Antibody Fv variants against a bacterial DUF1232 domain-containing protein

The target was a bacterial DUF1232 domain-containing protein: MSNIIIYQNKYNESKFWKKLYKVVKFTSIGLIEKALVLYYAAKDEATPKWAKSVIFGALGYFVFPLDAIPDIIPVAGYTDDISVLAAALATVIVYIKDEHKQKARAKVENILK

The starting Fv, with its heavy chain (HC) and light chain (LC) each numbered sequentially, was: VH: EVQLVQSGAEVKKPGASVKVSCKASGYTFTDHSMHWVRQAPGQGLEWIGGIYIRVDATFYRRKFQGRVTMTADTSTSTVYMELSSLRSEDTAVYYCARGGTDSAMTLDYWGQGTLVTVSS VL: DVQVTQSPSSLSASVGDRVTITCRSSQSLLHPDGKNALSWYLHKPGKAPQLLIYEASNRASGVPDRFSGSGSGTDFTLTISSLQPEDFATYYCQQYVTFLFTFGQGTKVEIK

Folding the sequences together gives this model.
Amino acid sequence: MSNIIIYQNKYNESKFWKKLYKVVKFTSIGLIEKALVLYYAAKDEATPKWAKSVIFGALGYFVFPLDAIPDIIPVAGYTDDISVLAAALATVIVYIKDEHKQKARAKVENILK
Amino acid sequence: EVQLVQSGAEVKKPGASVKVSCKASGYTFTDHSMHWVRQAPGQGLEWIGGIYIRVDATFYRRKFQGRVTMTADTSTSTVYMELSSLRSEDTAVYYCARGGTDSAMTLDYWGQGTLVTVSS
Amino acid sequence: DVQVTQSPSSLSASVGDRVTITCRSSQSLLHPDGKNALSWYLHKPGKAPQLLIYEASNRASGVPDRFSGSGSGTDFTLTISSLQPEDFATYYCQQYVTFLFTFGQGTKVEIK
């Protein structure tokens, strides 16, 4: 996961919500849910700083438009958003709580109303 | 007590598919990843891939990408590995092994193994 | 992919001998949490593999004190301080610094 951290400077909370609402109709629910689980885990004070750096790297990758990256650096051999988000989740899995997943599911349901 | 019980031995022809099951008990199924590791005759251990059930994420070694699918059924606490387009070199004992989520141990409990034989 | 290579491929030793097996990684196994992501396993024919050591140096539950692990970064060692007849097996190191695990090729330990 060392390559994921290079994208953390692309993360901004406003950009995250704009991207998420923009793509919700055109992408899988699984991708949206993974992004939201990471988001809620990053806001949890119990999540250590190194894990938050990984999360913000993955979310930065998610919000950063691929058309603006002429030399994309793969994350664990992946360049697609869902695999990159999944890689971050696996990396920080010990800090993912049921509460983060429940908040993500509730938010997905609310967005898709 | 943690137990991983695998489905029985399989004999397959080249080009077929095999689906091996691994039923878990004695722990909270979704708290741990599940991995598949094989050993071909005279060879070492080879990691095939893993499923991170809690976050619904799967990862496969590059050489198996496109031929392997791992799924989990939380209602039966069972993980499946399906390997397609079988070749003779896929003859091996296939193990499921539980990954840790709260400890640094990686593969702490293993299934008994499933022999898959691919022969014409 | 992170490669791990064991040395030697096989060895013969007598009961009571000190046995040392090395594992060398193509990349640092030091995880951002400060822990070395390396495990050691014992595997006997007809049995499932058994976890011996995790985080480079921690013994798994029920593993005898004669087994110890050491090292950091790219170079790691499994030591059996006084080889017993039941230690006849193949030993594997495994990295988990990424979620894409890899095993060493194995070291077969034979009792003379």

Nothing was tested at the bench, so all structures and effects on binding are model predictions.

The first candidate carried LC D33F, replacing a CDR-L1 aspartate that lay against target Trp50. It scored far below the starting design, which remained the parent. The model could not place it reliably on the target. An aromatic ring might seem a natural partner for tryptophan, but it was probably too bulky or too nonpolar here.

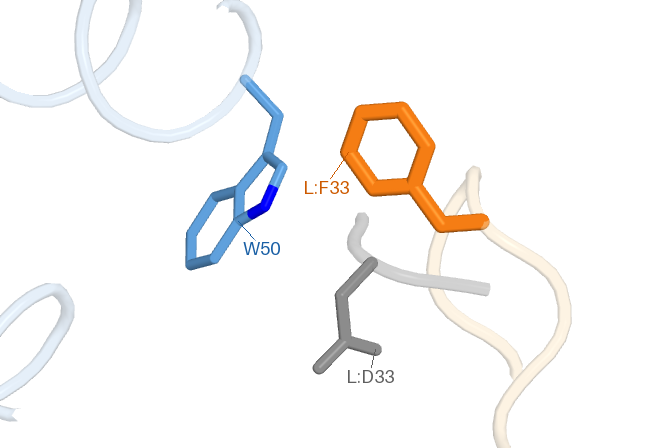
LC D33F overlaid on the parent's pose beside target Trp50, with the old side chain gray, the new one orange and the target blue. Throughout, dashed lines are the polar contacts of just the one model drawn; the description keeps to bonds found in a majority of the models.

LC H31E was paired with LC F99L. The histidine had touched target Trp50, while the CDR-L3 phenylalanine covered target Ala76, Tyr78, Ala87 and Ala90. The result was a large predicted loss, with no dependable bound structure. Putting a charge beside Trp50 or reshaping the hydrophobic contact could each have been responsible.

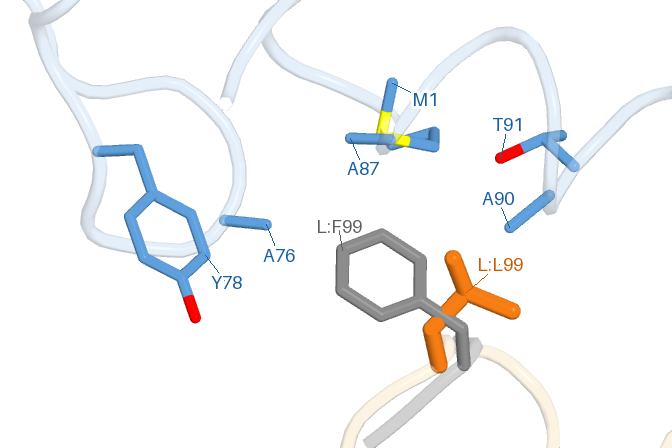
LC F99L on the parent's pose, with target Met1, Ala76, Tyr78, Ala87, Ala90 and Thr91.

HC R54K changed a CDR-H2 arginine that packed against target Ile93 and Lys97, formed a salt bridge with Asp98 and hydrogen-bonded to the Ile96 backbone. Its own backbone bonded to target Lys101. This candidate scored above the parent and took its place. The lysine gave up Lys97 and Asp98, kept the other contacts and added a hydrogen bond to the Ile93 backbone, while HC Val55 reached target Ile96. Its compact ammonium group may have suited the backbone carbonyls at this helix end well enough to outweigh the lost salt bridge.

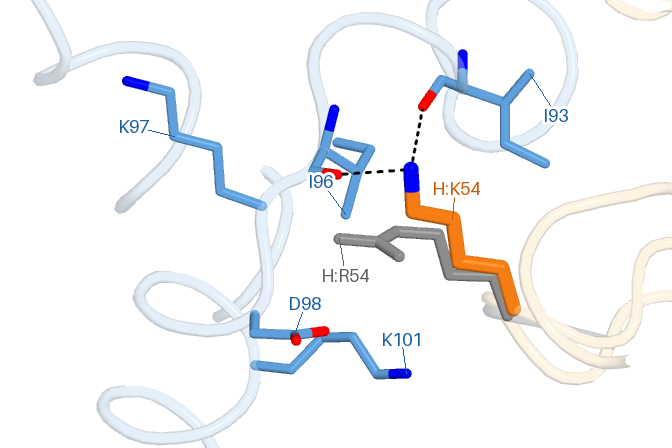
HC R54K with target Ile93, Ile96, Lys97, Asp98 and Lys101.

The next candidate combined HC K54F and HC F59I. The lysine had bonded to target Ile93, Ile96 and Lys101, and the phenylalanine had rested on target Tyr78, Ala86, Ala87 and Ala90. By the model, this Fv was far less likely to bind, and its placement was uncertain. A phenyl ring cannot donate lysine's hydrogen bonds, and isoleucine lacks a broad flat face, so either replacement may have hurt.

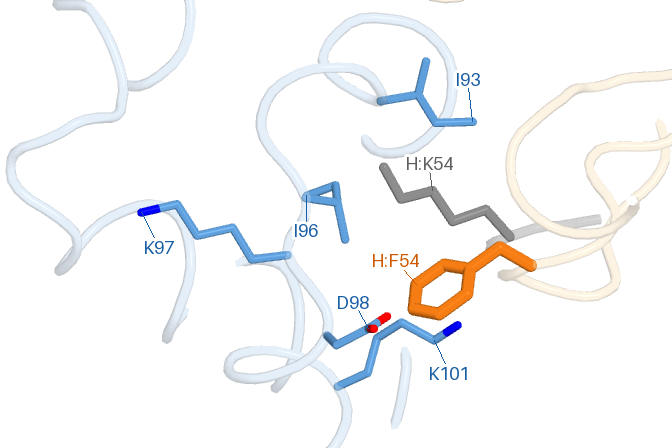
HC K54F on the parent's pose, with target Ile93, Ile96, Lys97, Asp98 and Lys101.

HC S103A altered a CDR-H3 serine that grazed target Val94, and LC P32R, made with it, altered a proline touching target Met1 and Trp50. The pair scored far below the parent. No trustworthy complex emerged. A long, charged arginine may have fitted poorly on this nonpolar surface, although the serine's part was not tested separately.

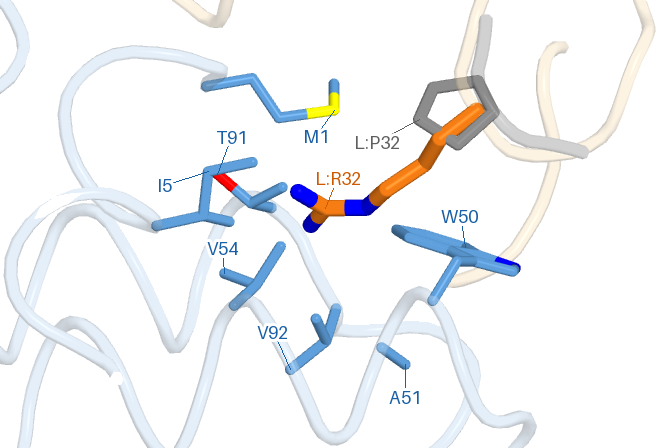
LC P32R on the parent's pose, with target Met1, Ile5, Trp50, Ala51, Val54, Thr91 and Val92.

HC Y52N came with LC D33I. The CDR-H2 tyrosine had leaned on target Ala90 and Ile93, and the aspartate on Trp50. A large predicted loss followed, and the model settled on no clear arrangement. Asparagine probably could not cover the helix as the ring had, while isoleucine may have shared phenylalanine's difficulty at LC position 33.

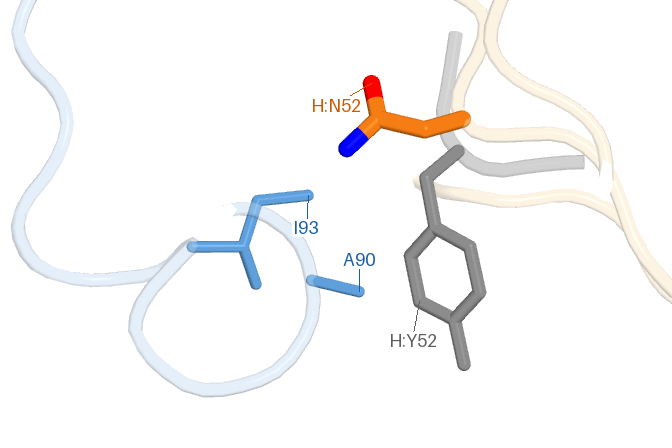
HC Y52N on the parent's pose, with target Ala90 and Ile93.

HC A57I and LC V97I enlarged an alanine that sat against target Ala86 and a valine that only brushed target Met1. The candidate scored far below the parent. HC Ile57 touched target Lys34, Ala86 and Ala90, and LC Ile97 packed against Met1. However, HC Val55 lost target Ile96, and HC Asp56 lost its backbone hydrogen bond to Lys34. The added bulk may have pushed CDR-H2 out of position, gaining contacts at the expense of more useful ones.

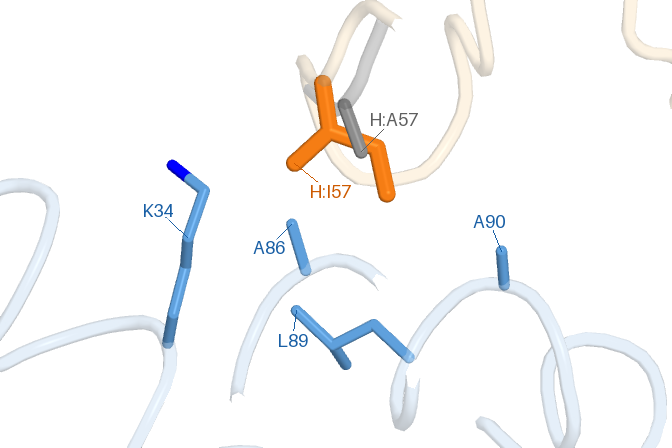
HC A57I with target Lys34, Ala86, Leu89 and Ala90.

LC D33N exchanged the aspartate beside target Trp50 for its amide counterpart. This brought a predicted gain, and the candidate became the parent. The asparagine still touched Trp50, and LC Pro32 now reached target Val54. Removing the charge while preserving size and polarity plausibly lowered the cost of shedding water next to the indole ring.

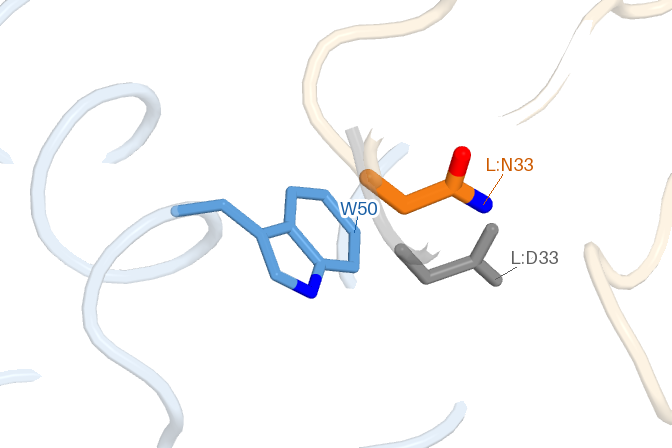
LC D33N with target Trp50.

HC D56N and LC N33R replaced the aspartate whose backbone bonded to target Lys34 and the asparagine on Trp50. Together they made binding much less likely, by the model, and left no reliable contacts to inspect. Arginine may have been too long or unwelcome for its charge, and neutralizing the aspartate could have removed an attraction to Lys34.

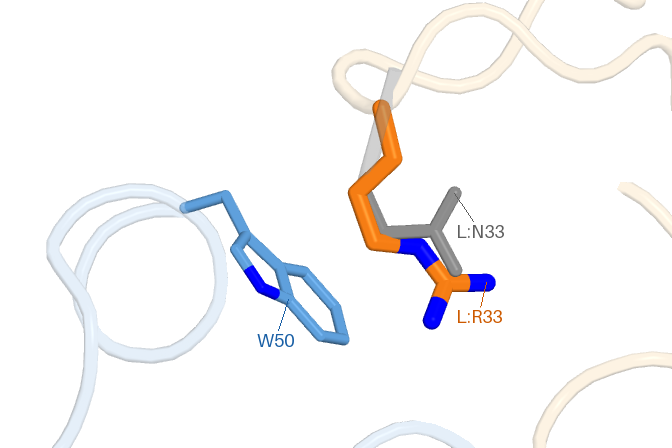
LC N33R with target Trp50.

Another candidate joined HC D56L, at the same backbone link to target Lys34, with LC H31W, at the histidine against Trp50. The predicted loss was large, and the binding geometry was unresolved. The bigger ring may have crowded Trp50, or leucine may have been a poor neighbor for the charged lysine.

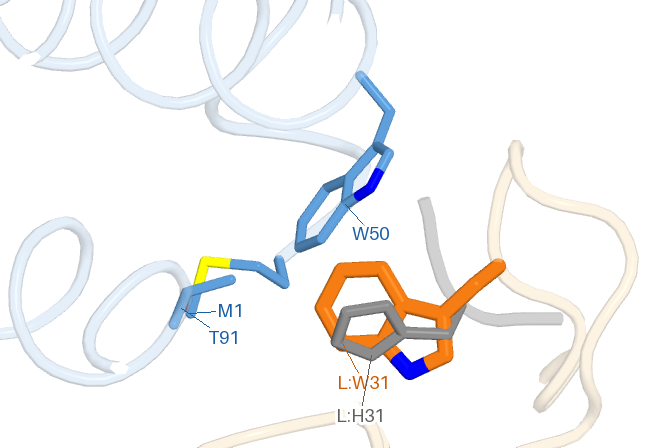
LC H31W on the parent's pose, with target Met1, Trp50 and Thr91.

HC A104P was made alongside LC Y96G. The CDR-H3 alanine had only skimmed target Ile93, and the CDR-L3 tyrosine had no lasting target contact. The candidate scored above the parent, and both replacements were carried forward. HC Pro104 packed against target Ile93 and Val94, while LC Gly96 made no consistent contact and LC Pro32 lost one with target Ile5. Proline may have added nonpolar surface and stiffened its loop, but its effect could not be separated from the glycine's.

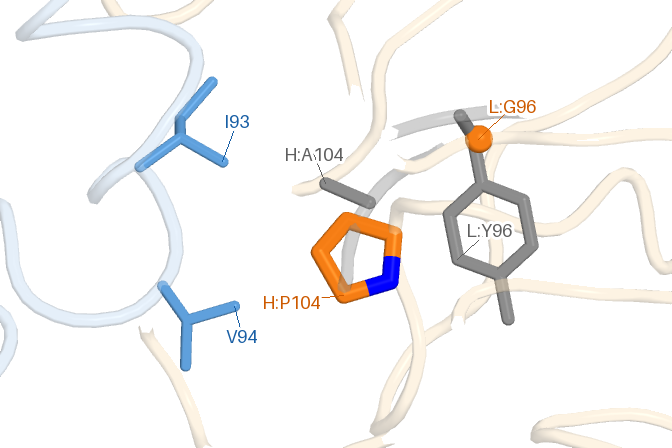
HC A104P and LC Y96G with target Ile93 and Val94.

HC F59G and HC P104I replaced the ring lying on target Tyr78, Ala86 and Ala87 and the proline on Ile93 and Val94. The model rated this candidate far less likely to bind. The glycine scarcely reached Tyr78, the isoleucine touched target Thr91 and Ile93, and LC Phe99 picked up target Ala90. Stripping away the aromatic side chain probably left a gap, though losing the proline may also have mattered.

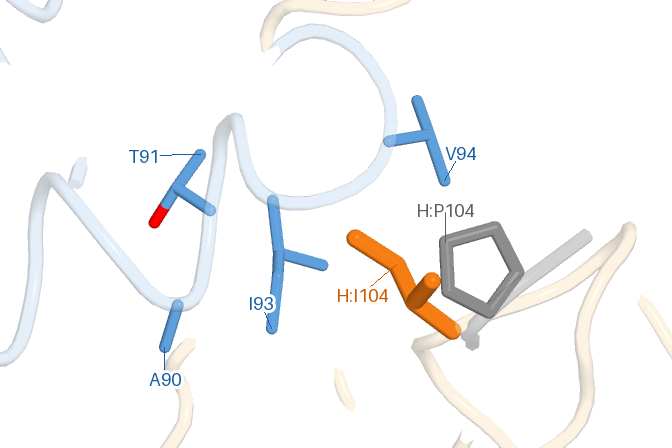
HC P104I with target Ala90, Thr91, Ile93 and Val94.

HC Y52F removed the hydroxyl from the tyrosine on target Ala90 and Ile93, while LC N33L changed the asparagine on Trp50. The combination scored far below the parent and yielded no credible placement. Leucine fitted the pattern of hydrophobic residues faring badly at LC position 33, but a role for the hydroxyl could not be excluded.

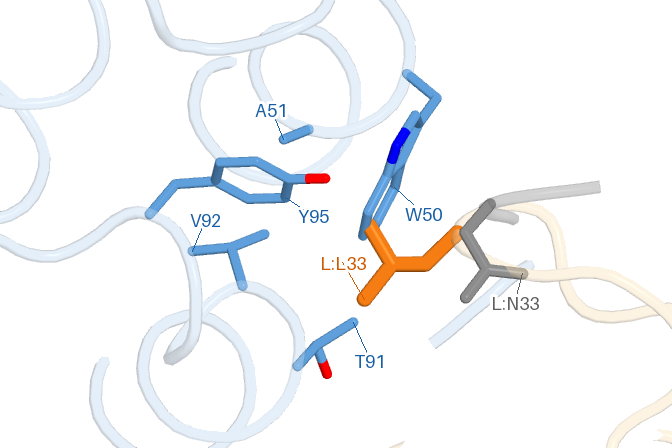
LC N33L on the parent's pose, with target Trp50, Ala51, Thr91, Val92 and Tyr95.

LC A37S was paired with LC F99P. The alanine had no persistent target contact, whereas the phenylalanine touched target Met1, Ala76, Tyr78 and Ala87. The outcome was a predicted gain, and both replacements were kept. LC Pro99 sat on target Ala87 and Ala90, LC Leu100 gained Tyr78, and LC Pro32 gained Met1. Proline may have reshaped CDR-L3 so that other residues shared the surface the ring had covered. LC Ser37 made no steady contact, though an indirect contribution remained possible.

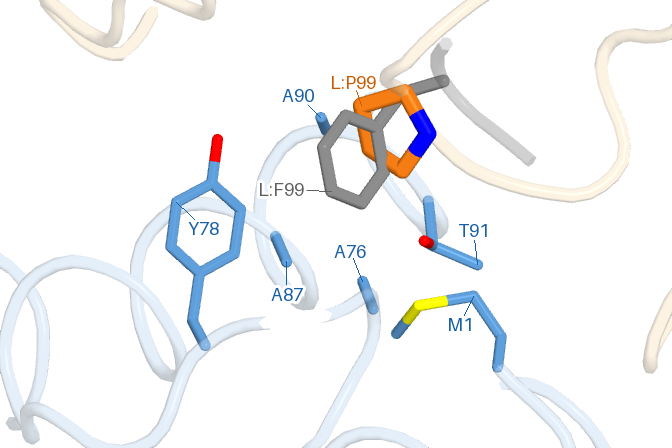
LC F99P with target Met1, Ala76, Tyr78, Ala87, Ala90 and Thr91.

That candidate was the best overall, scoring far above the start with a confidently modelled interface. It carried HC R54K and A104P with LC D33N, A37S, Y96G and F99P: VH: EVQLVQSGAEVKKPGASVKVSCKASGYTFTDHSMHWVRQAPGQGLEWIGGIYIKVDATFYRRKFQGRVTMTADTSTSTVYMELSSLRSEDTAVYYCARGGTDSPMTLDYWGQGTLVTVSS VL: DVQVTQSPSSLSASVGDRVTITCRSSQSLLHPNGKNSLSWYLHKPGKAPQLLIYEASNRASGVPDRFSGSGSGTDFTLTISSLQPEDFATYYCQQGVTPLFTFGQGTKVEIK

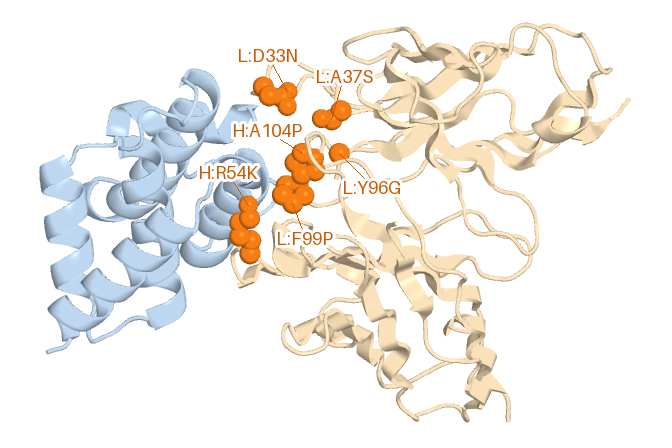
The final complex, with the target pale blue, the binder pale orange and side chains that differ from the start as orange spheres.

The predictions favored close nonpolar packing along the target helix from Ala86 to Val94, supplied by aromatic HC Tyr52 and Phe59 and compact HC Val55, HC Pro104 and LC Pro99, with LC Leu100 on nearby target Tyr78. At the helix end, they preferred lysine to arginine at HC position 54, where it bonded to the target backbone. Around target Trp50 they favored LC His31, LC Pro32 and a small, neutral, polar asparagine at LC position 33.

They argued against hydrophobic or long charged residues at LC position 33, removing the rings at HC positions 52 and 59, enlarging HC Ala57, and disturbing HC Asp56 beside target Lys34. Only HC position 54 and LC position 33 were ever changed alone, so the other preferences were less certain.